# Fitting a helical minibinder to a bacterial amino acid transporter

A surface rich in small nonpolar side chains poses a problem of fit: a binder must cover it closely without crowding it or stranding the polar groups nearby. The site on this target, a bacterial amino acid transporter or possibly one domain of it, combines an alanine-rich helix, proline-containing loops and strands bearing polar side chains.

Target sequence: MRVSDVVTFCRRLETMGVRLWLDGGWGVDALLGEQTREHGDLDIVVEQRHVDRVRDMLEADGFRNVPRPDTRPCNFVLGHPDGRLIDFHVVTFDAEGNGLYEPSYTFPAAVFTGQGSIEGFDVRCLSAAHQIARNGYVWRDSDHADVRALCARFNLPLPRPS

Starting binder, 89 residues: MKFLEMLKKIKTYEDFKKFAEELEKYLEEKAKTEEGKKLANQMRELLEILLYSIEQAEKRGDKEAFKLLLEIAGIYTFQFVREFARRNQ

Predicted starting complex, target first:
């Protein structure tokens, strides 16, 4: 996915009145305010109530389901013949603002507070804390590029003294 | 819940250290199943890493890093306490 494709998609959802939060690699780069690497797909979080409208819009543009072994109602991929891939994560918010996703995982409300930019376009994203916690700050994955980039940006101490 | 409210009140490394001790005590006291004990041990390891990092951020006077580490702790606390309740039944 090129940066222009990401911005175009985010603007379309904004025009439709559909909130989205960038997750994954584009979410990290949005938090950093610059593209740090190539990304094969675009990970998004959207509300269940908007999924049909967003899917209809993308299918009208030529996107189709891309079956994967882990495809499920809350997590599926739409792909375009030109190679664009959008990975959907579907939530329903509870009264406290937590994002109910699947029985084994609920997004705490605090993670929906991330704000970033892509090419000067302001976007919602999952928080830096979410990206760092989920991608292995505590599991000591020192080779995870996104965790290293976020730790460097926010000056987080390394857990292992050298 | 009690632990998330405690996190909101943390202003210093010593506050976080007290929080970590209370959470460890709670998990040790309440662990009944092997899965619950395993999760309690995993949380203990997580807290040790966070204690080190939060202490370093305070020593450096880095308020932004300190705040972010508390947010990270909040995410881990949210997930582990919910999973502990589920698997410790």
């Amino acid at each position: 996915m090129r940066v222009s494709d990401v911005v175009t998609f985010c603007r379309r959802l904004e025009t439709m009145g559909v909130r989205l939060w960038l997750d994954g690699g584009w979410g990290v780069d949005a938090l950093l305010g610059e593209q740090t690497r190539e990304h094969g797909d675009l990970d998004i979080v959207v509300e269940q109530r908007h999924v049909d409208r967003v899917r209809d819009m993308l299918e009208a543009d030529g996107f189709r389901n891309v079956p994967r072994p882990d495809t499920r109602p809350c997590n599926f991929v739409l792909g375009h013949p030109d190679g664009r891939l959008i990975d959907f994560h579907v939530v329903t918010f509870d009264a406290e603002g937590n994002g109910l996703y699947e029985p084994s995982y609920t997004f705490p409300a605090a993670v929906f507070t991330g704000q970033g930019s892509i090419e000067g376009f302001d976007v919602r994203c999952l928080s830096a804390a979410h990206q760092i916690a989920r991608n292995g700050y505590v599991w000591r994955d020192s080779d995870h590029a996104d965790v290293r980039a976020l730790c460097a940006r926010f000056n987080l101490p390394l857990p292992r003294p050298s | 819940m009690k632990f998330l409210e405690m996190l909101k009140k943390i202003k210093t490394y010593e506050d976080f250290k007290k929080f970590a001790e209370e959470l460890e005590k709670y998990l040790e006291e309440k662990a009944k199943t092997e899965e619950g004990k395993k999760l309690a041990n995993q949380m203990r390891e997580l807290l040790e890493i966070l204690l080190y990092s939060i202490e370093q951020a305070e020593k450096r006077g880095d308020k932004e890093a300190f705040k972010l580490l508390l947010e990270i702790a909040g995410i881990y606390t949210f997930q582990f306490v919910r999973e502990f309740a589920r698997r410790n039944q």

The binder meets the site mainly through its third and fourth helices. Helix 3 lies along the target's loops at Tyr137, Val138 and Pro157. Helix 4 crosses the target helix at Ala129 and Ala133 and reaches the strand at Tyr105 and Thr106.

All structures and binding effects here are computed by a model, not measured. Each design is made from, and compared with, the best one so far, called the parent. Mutations are always in the binder.

## Design 1: I75V

The I75V mutation is predicted to improve binding. In helix 4, Ile75 touches the target's Val111, Ala129 and His130. Valine, one carbon shorter, keeps Ala129 and trades the other two for Ala133. The smaller branched side chain may sit more comfortably against the target helix, whose alanines allow a close approach. This design becomes the parent.

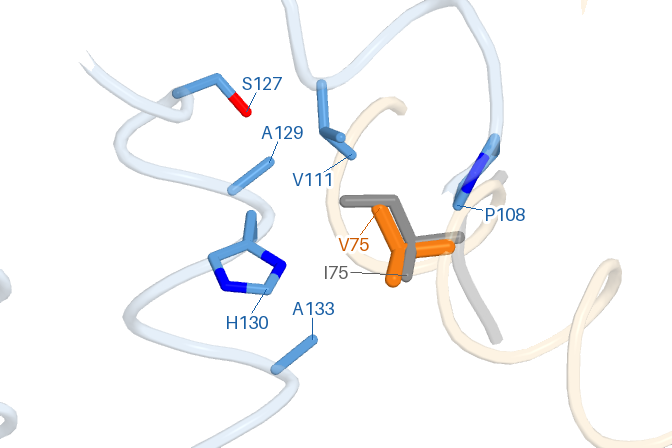
I75V near target Val111, Ala129, His130 and Ala133, with the old side chain in gray, the new one in orange and target residues in blue. In every panel, a dashed line is a polar contact in that particular model; the discussion ignores those that don't recur across predictions.

## Design 2: Q79N

With Q79N, predicted binding is essentially unchanged. Gln79 in helix 4 rests against target Tyr105 and hydrogen-bonds to the backbone of Thr106. The shorter asparagine keeps the Tyr105 contact but loses the bond, and binder Tyr52 loses touch with target Arg160. Neither lost interaction appears essential here. The parent keeps Gln79.

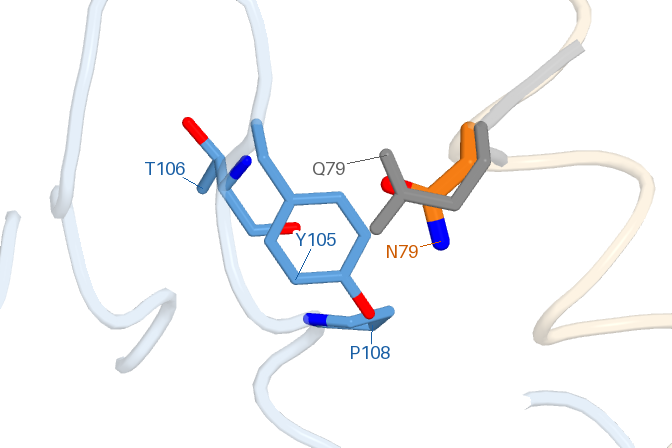
Q79N beside target Tyr105, Thr106 and Pro108.

## Design 3: F78M

The F78M design is predicted to bind far worse. Phe78 in helix 4 spans the target's Asn98, Thr106 and Pro108, whereas methionine reaches only the last two. Binder Gln79 also loses its backbone hydrogen bond, and a new contact between binder Leu50 and target Val138 does not compensate. A flexible chain probably cannot cover this patch as a broad, rigid ring does. Phe78 stays.

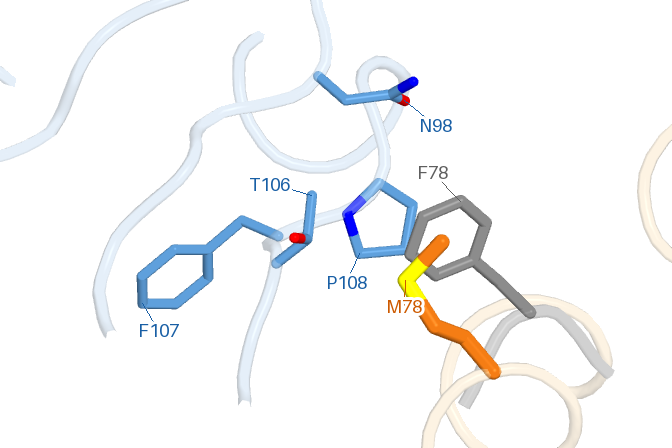
F78M among target Asn98, Thr106, Phe107 and Pro108.

## Design 4: Q79Y

Introducing Q79Y weakens predicted binding. Like asparagine, tyrosine keeps the contact with target Tyr105 and gives up the hydrogen bond to Thr106. Since asparagine is tolerated, the missing bond is unlikely to be the whole explanation; the bulky ring may fit poorly beside the strand. The mutation is dropped.

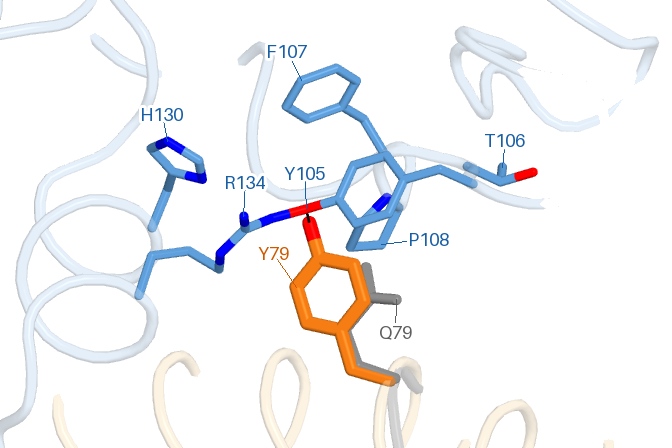
Q79Y with target Tyr105, Thr106, His130 and Arg134 nearby.

## Design 5: R82E

After R82E, the binder is predicted to bind worse. Arg82, further along helix 4, hydrogen-bonds to target Thr106. Glutamate finds no lasting partner, and the contact between binder Tyr52 and target Arg160 also disappears. Arginine's reach and hydrogen-bond donors plausibly suit this spot better than a shorter acidic side chain, and the parent retains it.

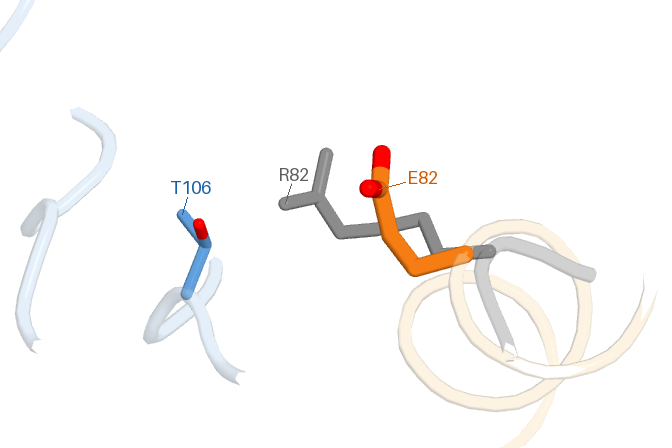
R82E opposite target Thr106.

## Design 6: Y76F and E83L

Together, Y76F and E83L give worse predicted binding. Both lie in helix 4. Tyr76 contacts target Ala133 and hydrogen-bonds to its backbone; phenylalanine keeps the contact but lacks the hydroxyl for the bond. Glu83 only grazes target Ser104, and leucine makes no consistent contact. Binder Tyr52 again parts from target Arg160. Retaining a large ring without its polar anchor may be costly, but the two mutations cannot be separated. Neither is kept.

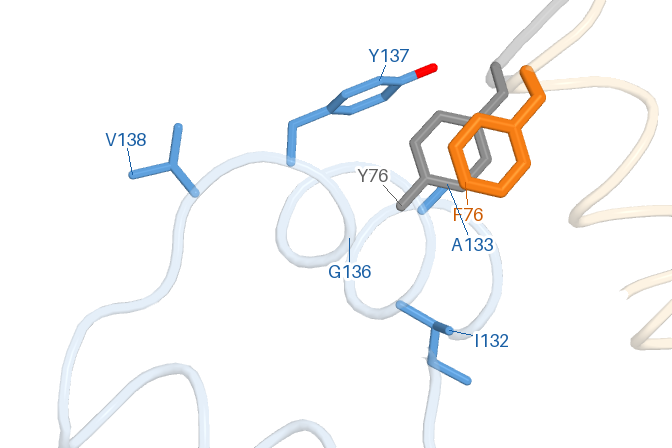
Y76F near target Ile132, Ala133, Tyr137 and Val138.

## Design 7: D62H and E71M

Predicted binding falls sharply with D62H and E71M. In the parent, Asp62 in the loop before helix 4 just brushes target Asn155, and Glu71 within that helix just brushes Ala129. The model cannot place the mutant on the target with confidence, so there are no reliable new contacts to read. The pair removes two negative charges, but such marginal contacts do not explain the loss. The parent stands.

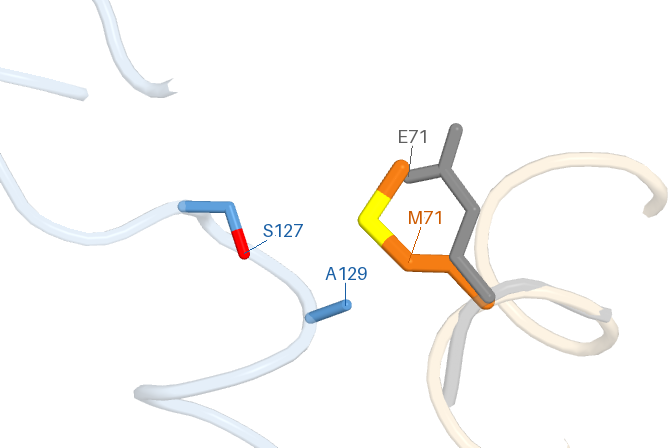
E71M near target Ser127 and Ala129, with the variant laid onto the parent's pose.

## Design 8: F78Q

F78Q is predicted to make binding much worse. Glutamine keeps target Pro108 and hydrogen-bonds to the Thr106 backbone, but loses Asn98. Binder Gln79 loses both its partners and Tyr52 loses its contact with target Arg160, while binder Arg82 picks up target Tyr105. As with methionine, a narrow side chain seems unable to replace the ring, even with a hydrogen bond added. Phe78 remains.

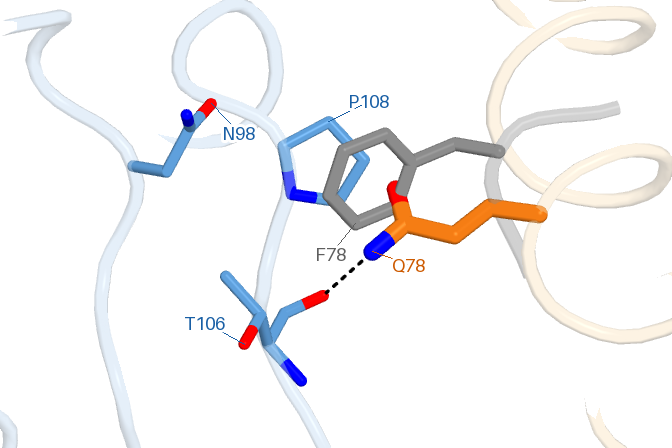
F78Q facing target Asn98, Thr106 and Pro108.

## Design 9: S53Y and R82Y

The design carrying S53Y and R82Y is predicted to bind far worse. Ser53 in helix 3 touches target Tyr137 and Pro157 and hydrogen-bonds to Tyr137. Tyrosine keeps both contacts but bonds to the Leu158 backbone instead. At position 82, tyrosine gives up the bond to target Thr106 and leans on Ser104.

Other contacts shift too: target Tyr137 swaps binder Leu69 for Ile72, and binder Phe78 loses target Asn98. The added bulk may disturb how the helices sit, though neither mutation can be blamed individually. Both are discarded.

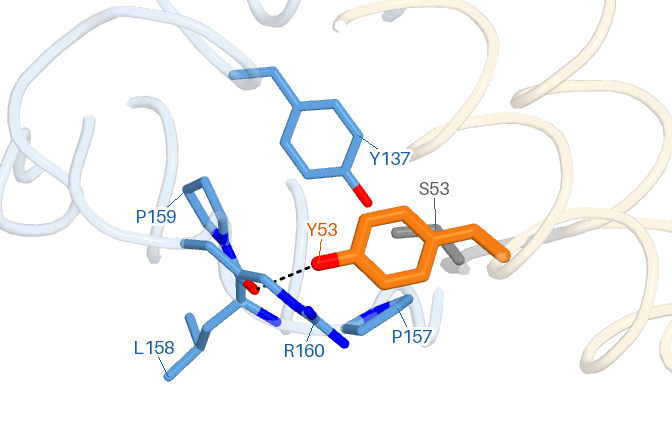
S53Y beside target Tyr137, Pro157, Leu158 and Pro159.

## Design 10: A57L

With A57L, the design is predicted to bind better. Ala57 in helix 3 scarcely reaches target Pro157, while leucine settles against its ring, a contact that binder Ser53 gives up. Binder Leu50 gains target Val138, Tyr76 adds a hydrogen bond to that residue's backbone, and Arg82 fits more closely against target Thr106. Leucine probably fills spare room over the nonpolar proline. The new parent carries I75V and A57L.

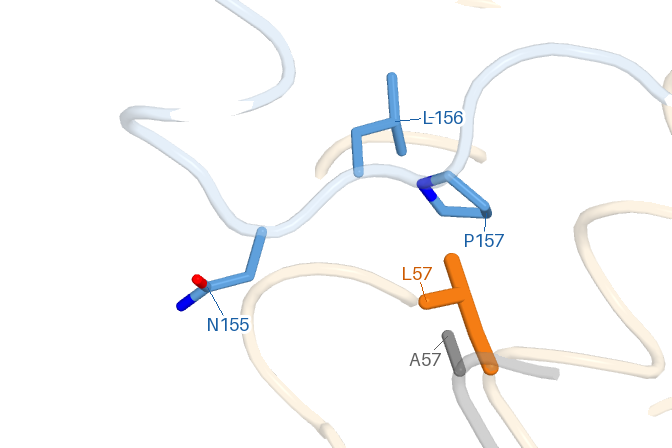
A57L next to target Asn155, Leu156 and Pro157.

## Design 11: L46R and Y76V

Combining L46R and Y76V yields better predicted binding. In helix 3, arginine keeps Leu46's contact with target Val138, presumably through the nonpolar stem of its side chain. In helix 4, Tyr76 touches target Ala133 and Val138 and hydrogen-bonds to both backbones; valine keeps only the Val138 contact.

The contacts alone do not explain the gain. Those bonds are evidently dispensable in this combination, perhaps because a compact valine fits more easily than a ring, but neither mutation is tested alone. Both join the parent.

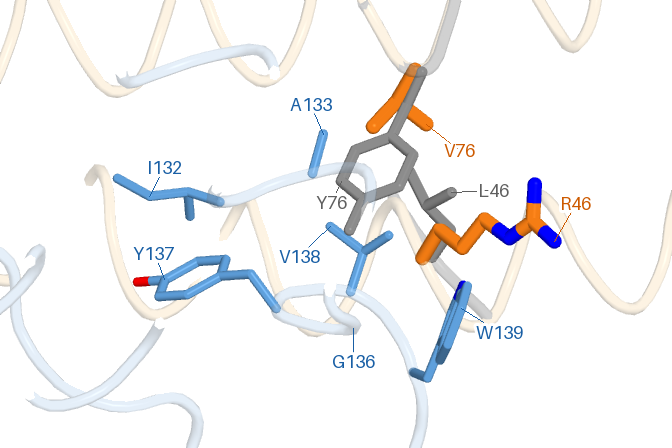
Y76V and L46R around target Ala133, Tyr137, Val138 and Trp139.

## Design 12: A65V

A65V makes little difference to predicted binding. Ala65, early in helix 4, touches target Asn155. Valine adds Leu156, and binder Gln56 gains target Pro157. There seems to be room for a larger side chain here, but little reward for it. The parent keeps alanine.

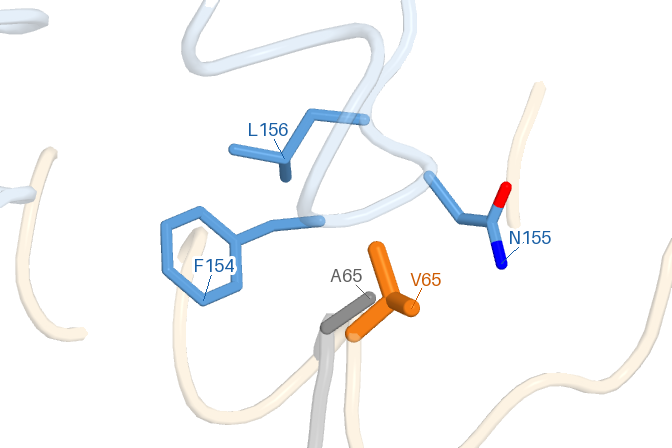
A65V alongside target Phe154, Asn155 and Leu156.

## Design 13: R46K

The R46K design is predicted to bind about as well as the parent. Lysine lies against target Val138 just as arginine does. Both have a hydrocarbon stem and a positive tip, which suggests that arginine's particular head group is not required. Arg46 stays.

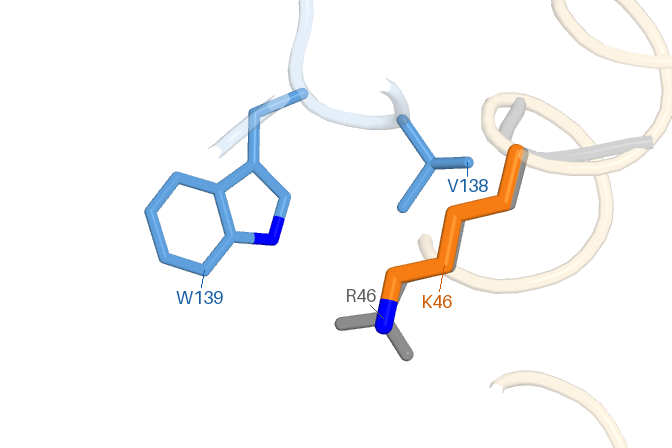
R46K by target Val138 and Trp139.

## Design 14: V76L and F78V

Pairing V76L with F78V is predicted to weaken binding greatly. Leucine at 76 contacts target Ala133 in place of Val138. Valine at 78 retains only target Pro108, losing Asn98 and Thr106. Binder Arg82 also loses its bond to Thr106 and gains target Tyr105. Given the methionine and glutamine results, removing the Phe78 ring is a likely cause, although leucine may contribute. Neither mutation is carried forward.

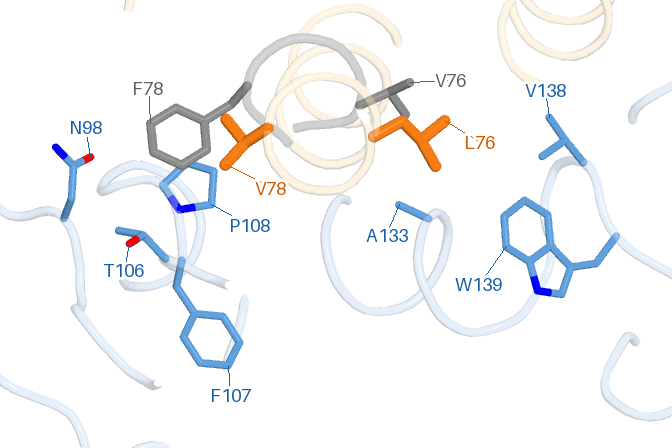
F78V and V76L with target Asn98, Thr106, Pro108, Ala133 and Val138.

## Design 15: L50F

Binding is predicted to be worse with L50F. Leu50 in helix 3 sits against target Val138, while phenylalanine contacts Tyr137 instead. The flat ring may fit this loop less well than branched leucine, even with an aromatic neighbor on offer. Leu50 is retained.

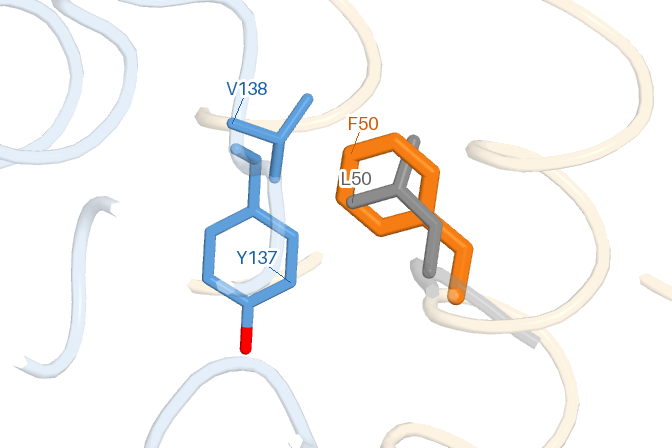
L50F near target Tyr137 and Val138.

## Design 16: Q56I

Predicted binding holds roughly steady with Q56I. Gln56 in helix 3 is barely in contact with target Pro157, and isoleucine makes a fuller contact. Binder Leu57 already covers that proline, which may leave little to gain. The parent is unchanged.

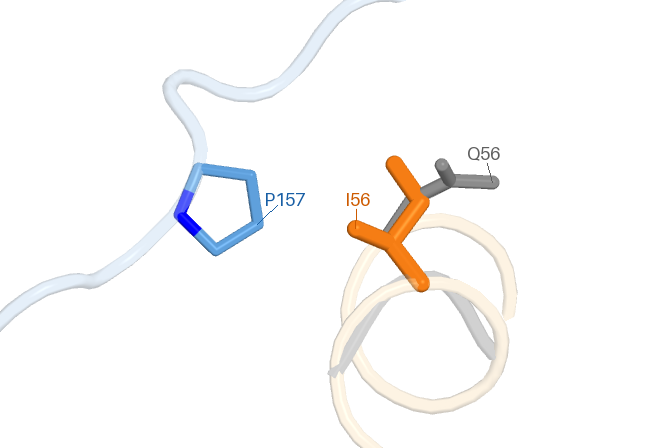
Q56I beside target Pro157.

## The resulting binder

The best design is design 11, which carries L46R, A57L, I75V and Y76V. It is predicted to bind far better than the starting binder, and its interface is modelled with confidence.

Final sequence: MKFLEMLKKIKTYEDFKKFAEELEKYLEEKAKTEEGKKLANQMRERLEILLYSIEQLEKRGDKEAFKLLLEIAGVVTFQFVREFARRNQ

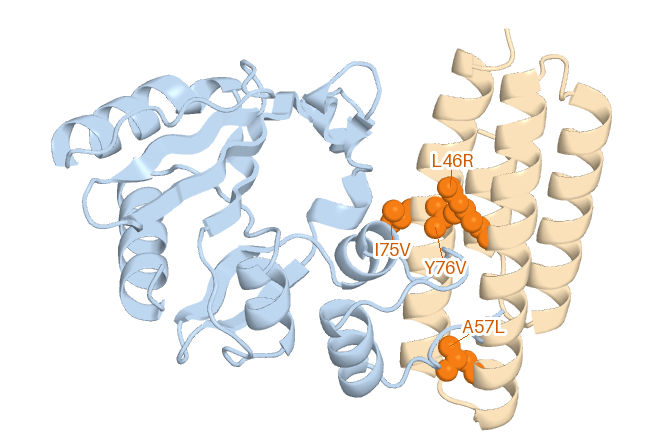
The whole final complex, with the target in pale blue, the binder in pale orange and side chains that differ from the start as orange spheres.

## What this target wants from a binder

The predictions favor an aromatic ring at binder position 78, spanning target Asn98, Thr106 and Pro108. Every design that replaces this phenylalanine is predicted to bind far worse. Nearby, they favor arginine at 82, hydrogen-bonded to Thr106, and a modest amide at 79, either glutamine or asparagine.

Against the target helix, the predictions favor a compact valine at binder position 75. Binder Leu68, Leu69 and Ile72, never mutated here, extend this nonpolar face across target Ala129, Ile132, Tyr137, Phe154 and Leu156.

Along the loops, they favor leucine at 57 over target Pro157 and leucine at 50 against Val138. Binder Ile49 and Val76 also meet Val138, as does arginine or lysine at 46, though the benefit at 46 and 76 is seen only as a pair. Binder Ser53 supplies a hydrogen bond to target Tyr137.

The predictions argue against phenylalanine at 50, tyrosine at 79 and glutamate at 82. They also disfavor Y76F with E83L, D62H with E71M, and S53Y with R82Y, without singling out either partner. Extra nonpolar contact at 56 or 65 brings no clear gain, so the predictions favor a side chain sized to its patch over one that simply touches more of the target.